The target was a DUF2262 domain-containing protein from Brachyspira hampsonii, possibly a single domain of it, and the binder was an antibody Fv.

Target sequence: MNIKKTVTDFLIDKQCLELAQEWVITNEQIDENTYKNQSGELITIPIKEEDFFNAIYIDTILIDFDEDETRPDTTLHILFEPDYFKHHSLIIYIDGERNIEYGDIAG

Starting heavy and light chains: VH: QVQLVQSGAEVKKPGSSVKVSCKASGYTRHVYFSHWVRQAPGQGLEWMGWIDTYTGKTQYNEKFKGRVTITADKSTSTAYMELSSLRSEDTAVYYCAREGKTTQYWGQGTTVTVSS VL: DIQMTQSPSSLSASVGDRVTITCKASQNVLKMVAWYQQKPGKAPKSLISSYNKLYSGVPSRFSGSGSGTDFTLTISSLQPEDFATYFCQQTFDLDQTFGQGTKVEIK

Predicted structure:
């Protein structure tokens, strides 16, 4: 299983691609559909699903083992390159029952 | 279940530096970011910066013009904030706060007094 | 910097009252607003993140709402322990900023 694709599909299902576009348009506008983020990277809207997939990387994986011998809780910090969210991370939680939830924008 | 304990009060001369510590005690689950916030006497809150304690990435408030440095020692679960070139207007209570999954934890505050 | 302006700067209320505190951002902050409670001589207490998400352990009488530049903290039925100073914060920009505070006093 490709974890990056699973995360991408989950975030798209939670409308995070649309959220990313909402954040991107707060940056400096270069032309009709192109924005420049804080790092000088250019982002064209609308963001295509393949662009969203290619931009995602899992910055941090935090695994918490419970002494009760259950499946561990996992927290993923998701970042983007190019950066859509002004250096904020998207947070995903995976509980010991394999339920996946979108947590918040953090940072 | 998580406690943040900060170092004790400090009295400093202008032009010197102060380094405040913030140690997490108890087992910390899902603690990701350590923030520093200060409050001058009778005033509101002022955000100073944060550190991601796992990656070491930092973000600083531009107001401090490179006078602030935030670090973390993962082996001791301690974050530090150092403020240099102190001025009388830096007199404040300095708080650390750490972001957990369902709540934020706050240290008790460290009073820093800058006077000649 | 994004300025956060709170209204009112202070108010007097009785136990059981509905209390509304507003916070106006100088520009759109994409709902990246947090709310804090602080009692004299104590550290702040985090109430709300992302404009309307209550932290665990925060009583349900607290709620947040708003969009764009205008955000509101509401206490539906004021309790004796709620007399405190309340702060909003925008966490959208790289330079995060707080409002000046709203003191809630017993009438």
């Amino acid at each position: 299983m490709n974890i990056k694709k699973t995360v991408t599909d989950f975030l798209i299902d939670k409308q995070c691609l649309e959220l990313a576009q909402e954040w991107v348009i707060t940056n400096e506008q270069i032309d009709e559909n192109t924005y420049k983020n804080q790092s000088g990277e250019l982002i064209t809207i609308p963001i295509k699903e393949e662009d969203f997939f290619n931009a995602i990387y899992i910055d941090t994986i935090l695994i918490d083992f419970d002494e009760d011998e259950t499946r561990p809780d996992t927290t993923l910090h998701i970042l983007f390159e190019p950066d859509y969210f002004k250096h904020h991370s998207l947070i995903i939680y995976i509980d010991g029952e394999r339920n996946i939830e979108y947590g918040d924008i953090a940072g | 279940q998580v406690q943040l304990v900060q170092s004790g009060a400090e009295v400093k001369k202008p032009g010197s530096s102060v380094k405040v510590s913030c140690k997490a005690s108890g087992y910390t689950r899902h603690v990701y970011f350590s923030h520093w916030v200060r409050q001058a006497p009778g005033q509101g809150l002022e955000w100073m910066g944060w550190i991601d304690t796992y990656t070491g990435k930092t973000q600083y408030n531009e107001k401090f013009k490179g006078r602030v440095t935030i670090t973390a020692d993962k082996s001791t679960s301690t974050a530090y904030m150092e403020l240099s070139s102190l001025r009388s207007e830096d007199t404040a209570v300095y708080y650390c706060a750490r972001e957990g999954k369902t709540t934020q934890y706050w240290g008790q505050g460290t009073t820093v007094t800058v006077s000649s | 910097d994004i300025q956060m302006t709170q209204s009112p700067s202070s108010l007097s209320a009785s136990v059981g009252d509905r209390v509304t505190i507003t916070c106006k951002a100088s520009q759109n902050v994409l709902k990246m607003v947090a709310w804090y409670q602080q009692k004299p001589g104590k550290a702040p207490k985090s109430l709300i993140s992302s404009y309307n998400k209550l932290y665990s352990g925060v009583p349900s009488r607290f709620s947040g709402s708003g969009s764009g530049t205008d955000f509101t903290l509401t206490i539906s039925s004021l309790q004796p322990e709620d007399f405190a100073t309340y702060f909003c914060q925008q966490t959208f920009d790289l330079d995060q900023t707080f409002g000046q505070g709203t003191k809630v006093e017993i009438k």

The site spanned a helical patch around Trp23, strands carrying Leu62, His77 and Tyr93, and neighbouring loops. It was rich in acids, including Asp59, Asp64, Asp66, Asp73 and Asp104. Numbering runs sequentially along each chain, not by an antibody scheme. Every structure and binding outcome here was predicted, and none was measured.

The first mutant, heavy-chain Y54A, removed a CDR-H2 tyrosine that lay against target Leu62. Following this mutation, predicted binding was enhanced. Ala54 still touched Leu62, while light-chain Lys53 lost a hydrogen bond to the target backbone. The ring was apparently dispensable, though the contacts did not explain the gain. This mutant became the running best.

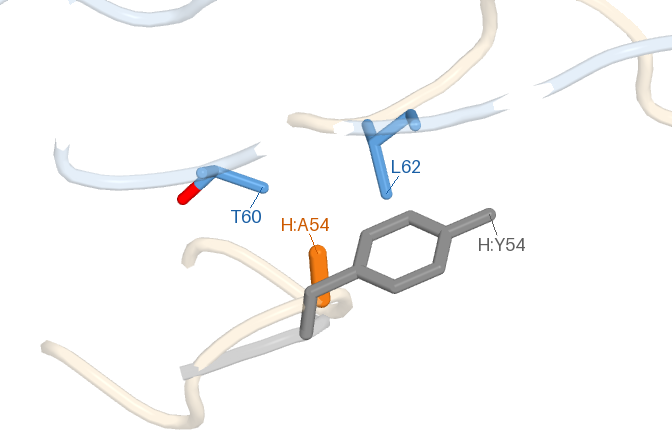
Heavy-chain Y54A beside target Thr60 and Leu62, with the old side chain gray, the new one orange and target residues blue. These views use one predicted model apiece and draw its polar contacts as dashes; the text goes by what most predictions agree on, which may be fewer bonds.

Light-chain L30R replaced a CDR-L1 leucine resting on target Glu22, Trp23 and Thr26. The modelled hold on the target became far looser, and no reliable pose emerged. Despite the nearby glutamate, a long, charged side chain was probably a poor substitute for compact hydrophobic packing on this helix. Leu30 stayed.

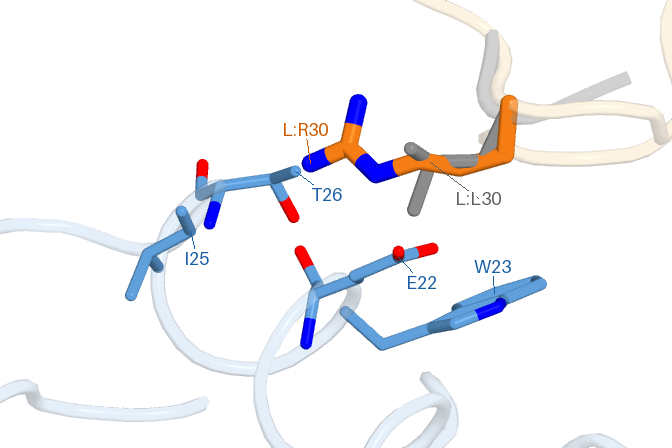
Light-chain L30R, overlaid on the earlier design's pose, with target Glu22, Trp23 and Thr26.

Heavy-chain Y32F took the hydroxyl off a CDR-H1 ring that contacted target Leu62 and His77. This mutant showed essentially no change in predicted affinity. Phe32 kept those partners and also touched Thr75 and Tyr93, suggesting that the ring mattered more than its hydroxyl. The running best kept tyrosine.

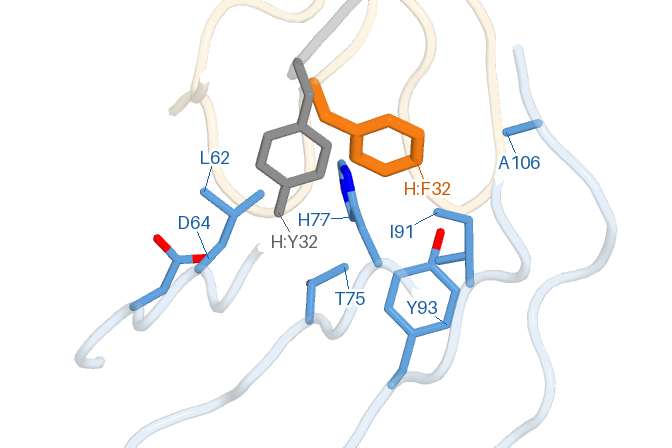
Heavy-chain Y32F among target Leu62, Thr75, His77 and Tyr93.

Light-chain S50D changed a CDR-L2 serine that hydrogen-bonded to target Asp104. Under this mutation, the computed interface became weaker. The bond gave way to two negative charges side by side, and heavy-chain Tyr32 and Phe33 lost some packing. Repulsion was the likely cause, and serine was retained.

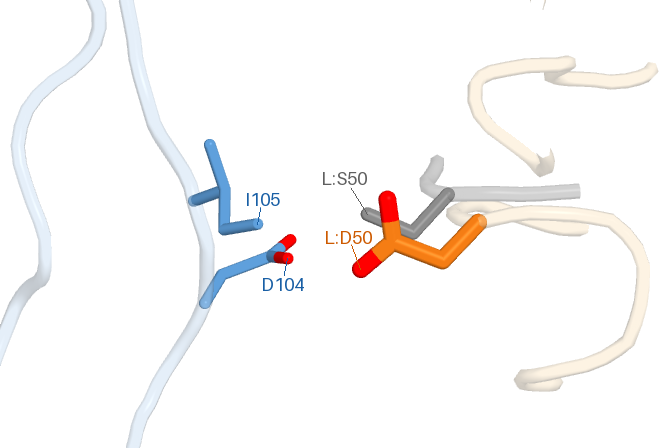
Light-chain S50D near target Asp104 and Ile105.

Heavy-chain R29F replaced a CDR-H1 arginine that lay along target Asp64 and formed salt bridges with Asp66 and Asp73. Once phenylalanine was in the sequence, predicted affinity was far lower, and the complex could not be modelled with confidence. A neutral ring presumably had little to offer clustered carboxylates. The mutation was dropped.

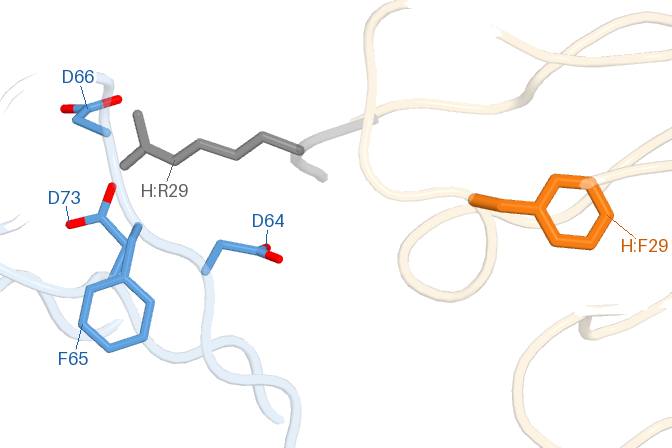
Heavy-chain R29F, overlaid on the earlier design's pose, with target Asp64, Asp66 and Asp73.

Heavy-chain D52Y exchanged a CDR-H2 aspartate that sat close to the like charge of target Asp59. Following the mutation, predicted binding was greatly reduced. Tyr52 touched Leu62 and hydrogen-bonded to His77, but salt bridges from heavy-chain Lys57 to target Asp59 and from light-chain Asp93 to target Lys86 disappeared. The larger side chain may have shifted the interface, outweighing any relief of repulsion. Asp52 remained.

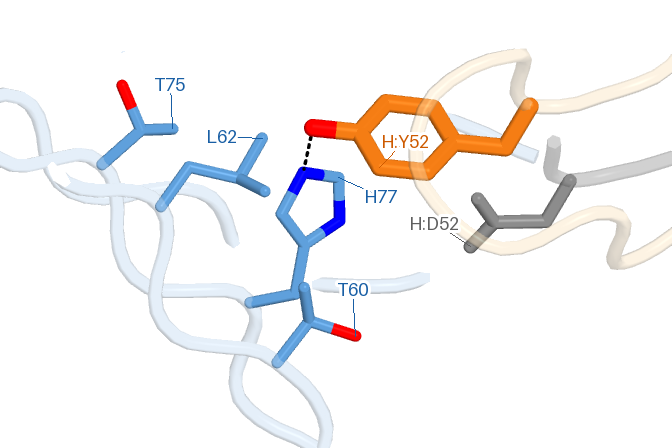
Heavy-chain D52Y beside target Thr60, Leu62 and His77.

Light-chain M32G removed a CDR-L1 side chain that met both target Trp23 and Ile105. The modelled hold was much looser. Gly32 made no lasting contact, and the salt bridge from light-chain Asp93 to target Lys86 was again lost. Glycine probably left a gap against the hydrophobic patch and may have loosened the loop. Methionine was kept.

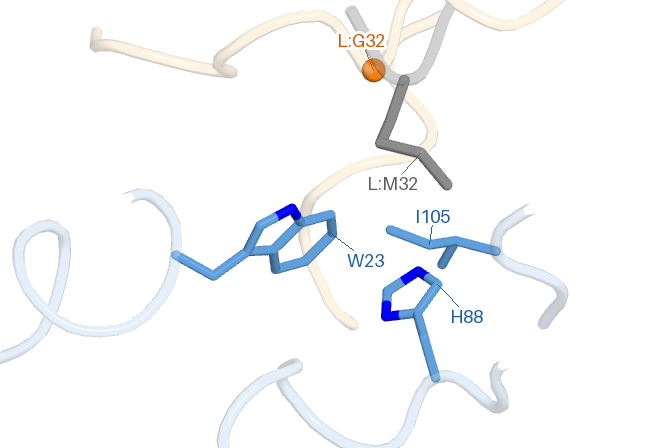
Light-chain M32G with target Trp23, His88 and Ile105.

Heavy-chain T55N altered a CDR-H2 threonine that only grazed target Asp59 and Thr60. The mutant showed a gain in predicted affinity. Asn55 hydrogen-bonded to both, plausibly because its amide reached farther without adding charge. Elsewhere in the heavy chain, Asp52 no longer crowded target Asp59, while Tyr27, Lys57 and Gln59 gained contacts with target Asp66, Leu79 and His87, respectively. T55N joined Y54A in the running best.

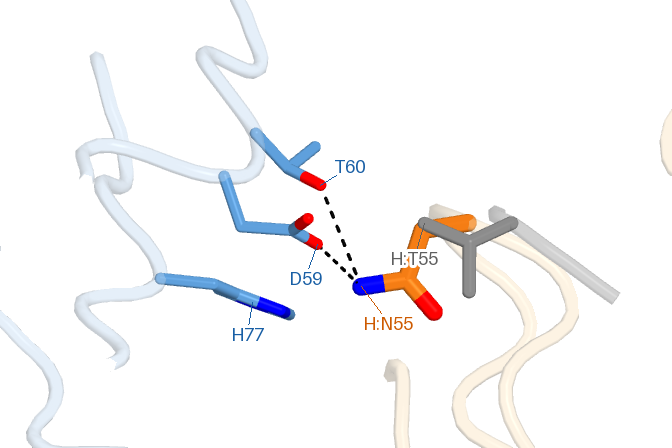
Heavy-chain T55N beside target Asp59, Thr60 and His77.

Light-chain M32L revisited the methionine spanning target Trp23 and Ile105. With leucine there, the computed interface became weaker. Leu32 held on to Trp23 but not Ile105. Taken with the glycine mutant, this suggested that the position needed reach as well as hydrophobicity. The mutation was not kept.

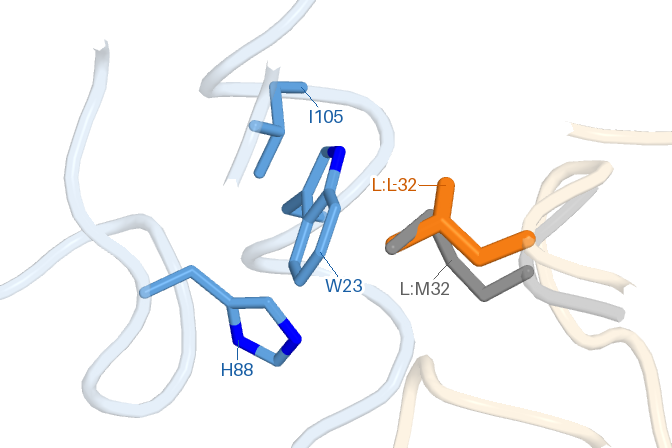
Light-chain M32L with target Trp23, His88 and Ile105.

Heavy-chain D52E lengthened the aspartate, which by now hydrogen-bonded to target His77. Once glutamate was in place, predicted affinity was lower. Glu52 kept that bond but brought negative charge back toward target Asp59, and several CDR-H1 contacts rearranged. Repulsion may have contributed, though the tyrosine mutant suggested that extra size was itself unwelcome. Asp52 stayed.

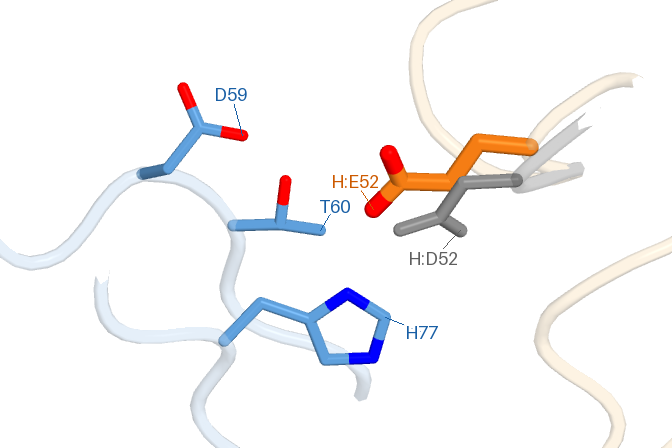
Heavy-chain D52E near target Asp59, Thr60 and His77.

Heavy-chain R29F was then made in the current running best, where Arg29 lay against target Asp64 and paired with Glu69 and Asp73. Predicted binding was sharply reduced, again without a dependable pose. The acidic cluster seemed to need its positive partner in this background too, and arginine was retained.

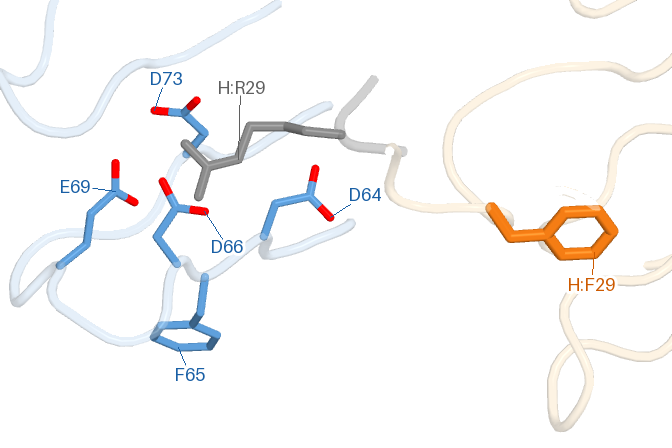
Heavy-chain R29F, overlaid on the earlier design's pose, with target Asp64, Asp66, Glu69 and Asp73.

The next mutant combined heavy-chain E99F with light-chain L94F. Glu99 in CDR-H3 had only brushed target Ala106 and Gly107, while Leu94 in CDR-L3 contacted Gln38, Lys86 and His87. The modelled hold became far looser. Phe99 found no stable partner, Phe94 lost Lys86, and heavy-chain Lys57 left target Leu79. Either ring might have been too bulky, but their effects could not be separated. Neither was kept.

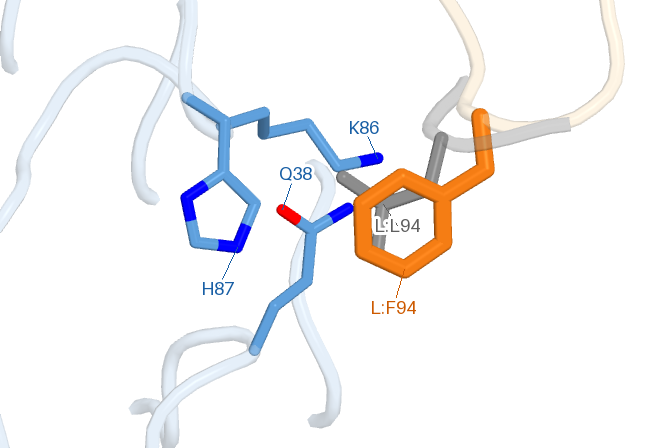
Light-chain L94F with target Gln38, Lys86 and His87.

Heavy-chain R29K came together with light-chain M32W, changing the arginine at the target's acidic cluster and the methionine against Trp23 and Ile105. The pair gave a loss in predicted affinity. Lys29 formed salt bridges with Asp66, Glu69 and Asp73, and Trp32 kept methionine's partners while adding Asp104. However, among other shifts, hydrogen bonds from light-chain Ser50 to target Asp104 and from heavy-chain Gln59 to target His87 vanished. The indole may have crowded its neighbours, but neither mutation was tested alone. Both were dropped.

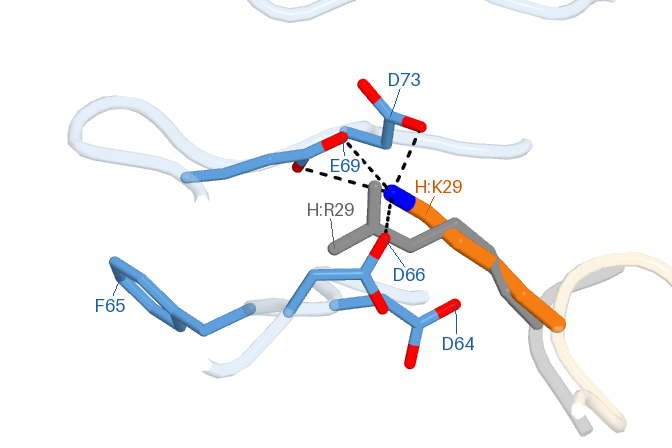
Heavy-chain R29K among target Asp64, Asp66, Glu69 and Asp73.

Light-chain K53T and Q96D replaced a CDR-L2 lysine salt-bridged to target Asp104 and a CDR-L3 glutamine hydrogen-bonded to the backbone of Gly107. Under these mutations, the computed interface became much weaker. Thr53 had no persistent contact, Asp96 hardly reached Gly107, and heavy-chain Tyr32 lost much of its footing. Shorter side chains and a more negative charge probably suited this acidic target poorly, though each mutation's share was unknown. The running best was unchanged.

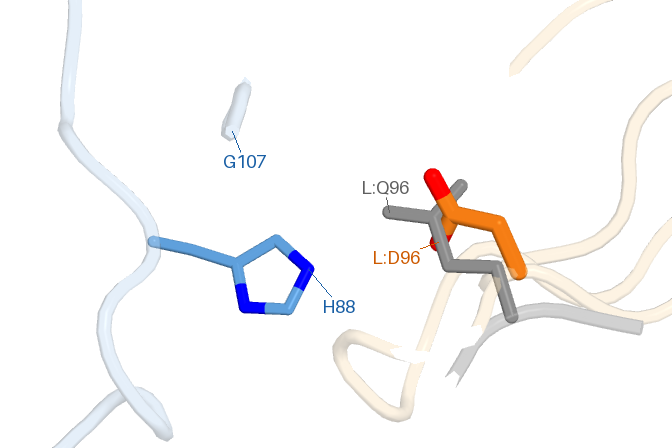
Light-chain Q96D near target His88 and Gly107.

Heavy-chain K57R was paired with light-chain L94I. Lys57 had formed a salt bridge with target Asp59 and touched Leu79, while Leu94 contacted Gln38, Lys86 and His87. Once both were in the sequence, predicted affinity was higher. Arg57 kept Leu79 and traded the salt bridge for hydrogen bonds to Ser89 and the His87 backbone, while Ile94 touched only Gln38. The guanidinium's ability to donate several hydrogen bonds offered a plausible reason, but neither mutation could be credited alone. Both were carried forward.

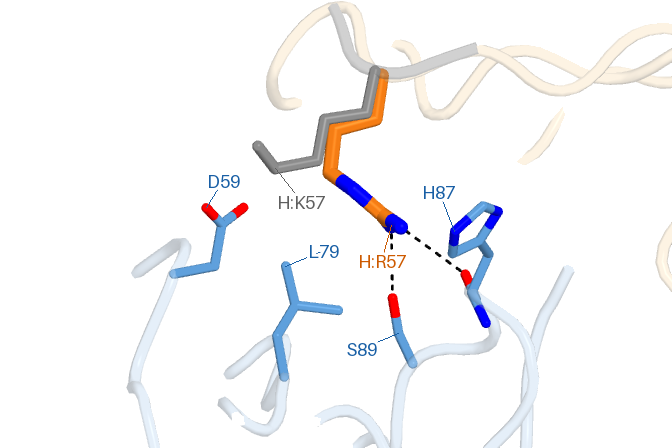
Heavy-chain K57R with target Asp59, Leu79, His87 and Ser89.

That mutant was the best overall, carrying heavy-chain Y54A, T55N and K57R with light-chain L94I. Its interface was modelled confidently, and its predicted binding was far better than that of the starting design.

Final heavy and light chains: VH: QVQLVQSGAEVKKPGSSVKVSCKASGYTRHVYFSHWVRQAPGQGLEWMGWIDTANGRTQYNEKFKGRVTITADKSTSTAYMELSSLRSEDTAVYYCAREGKTTQYWGQGTTVTVSS VL: DIQMTQSPSSLSASVGDRVTITCKASQNVLKMVAWYQQKPGKAPKSLISSYNKLYSGVPSRFSGSGSGTDFTLTISSLQPEDFATYFCQQTFDIDQTFGQGTKVEIK

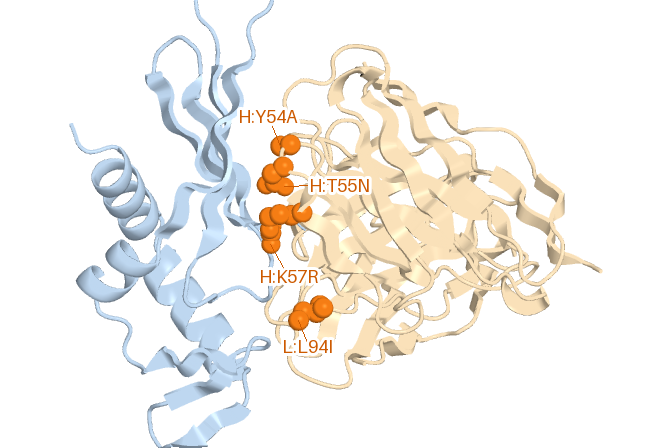
The whole final complex, with the target pale blue, the binder pale orange and side chains that differ from the start as orange spheres.

In the heavy chain, the predictions favored a positive side chain at position 29, best supported for arginine, facing the target's cluster of Asp64, Asp66, Glu69 and Asp73. Either tyrosine or phenylalanine served at position 32, over target Leu62 and His77. CDR-H2 fared best with a short aspartate at 52 bonding to target His77, a small residue at 54 against Leu62, and a neutral amide at 55 for Asp59 and Thr60. Arginine at 57, reaching target His87 and Ser89, was favored in company with light-chain Ile94.

In the light chain, the predictions favored hydrophobic Leu30 on the target's Trp23 helix and a long, flexible Met32 spanning target Trp23 and Ile105. They also favored hydrogen-bond donors: Ser50 for target Asp104 and, on joint evidence only, Lys53 for the same acid and Gln96 for the Gly107 backbone. They argued against bringing carboxylates closer to target Asp59 or Asp104, enlarging heavy-chain position 52, shortening light-chain position 32, putting arginine at light-chain position 30, or leaving the acidic cluster without a positive partner.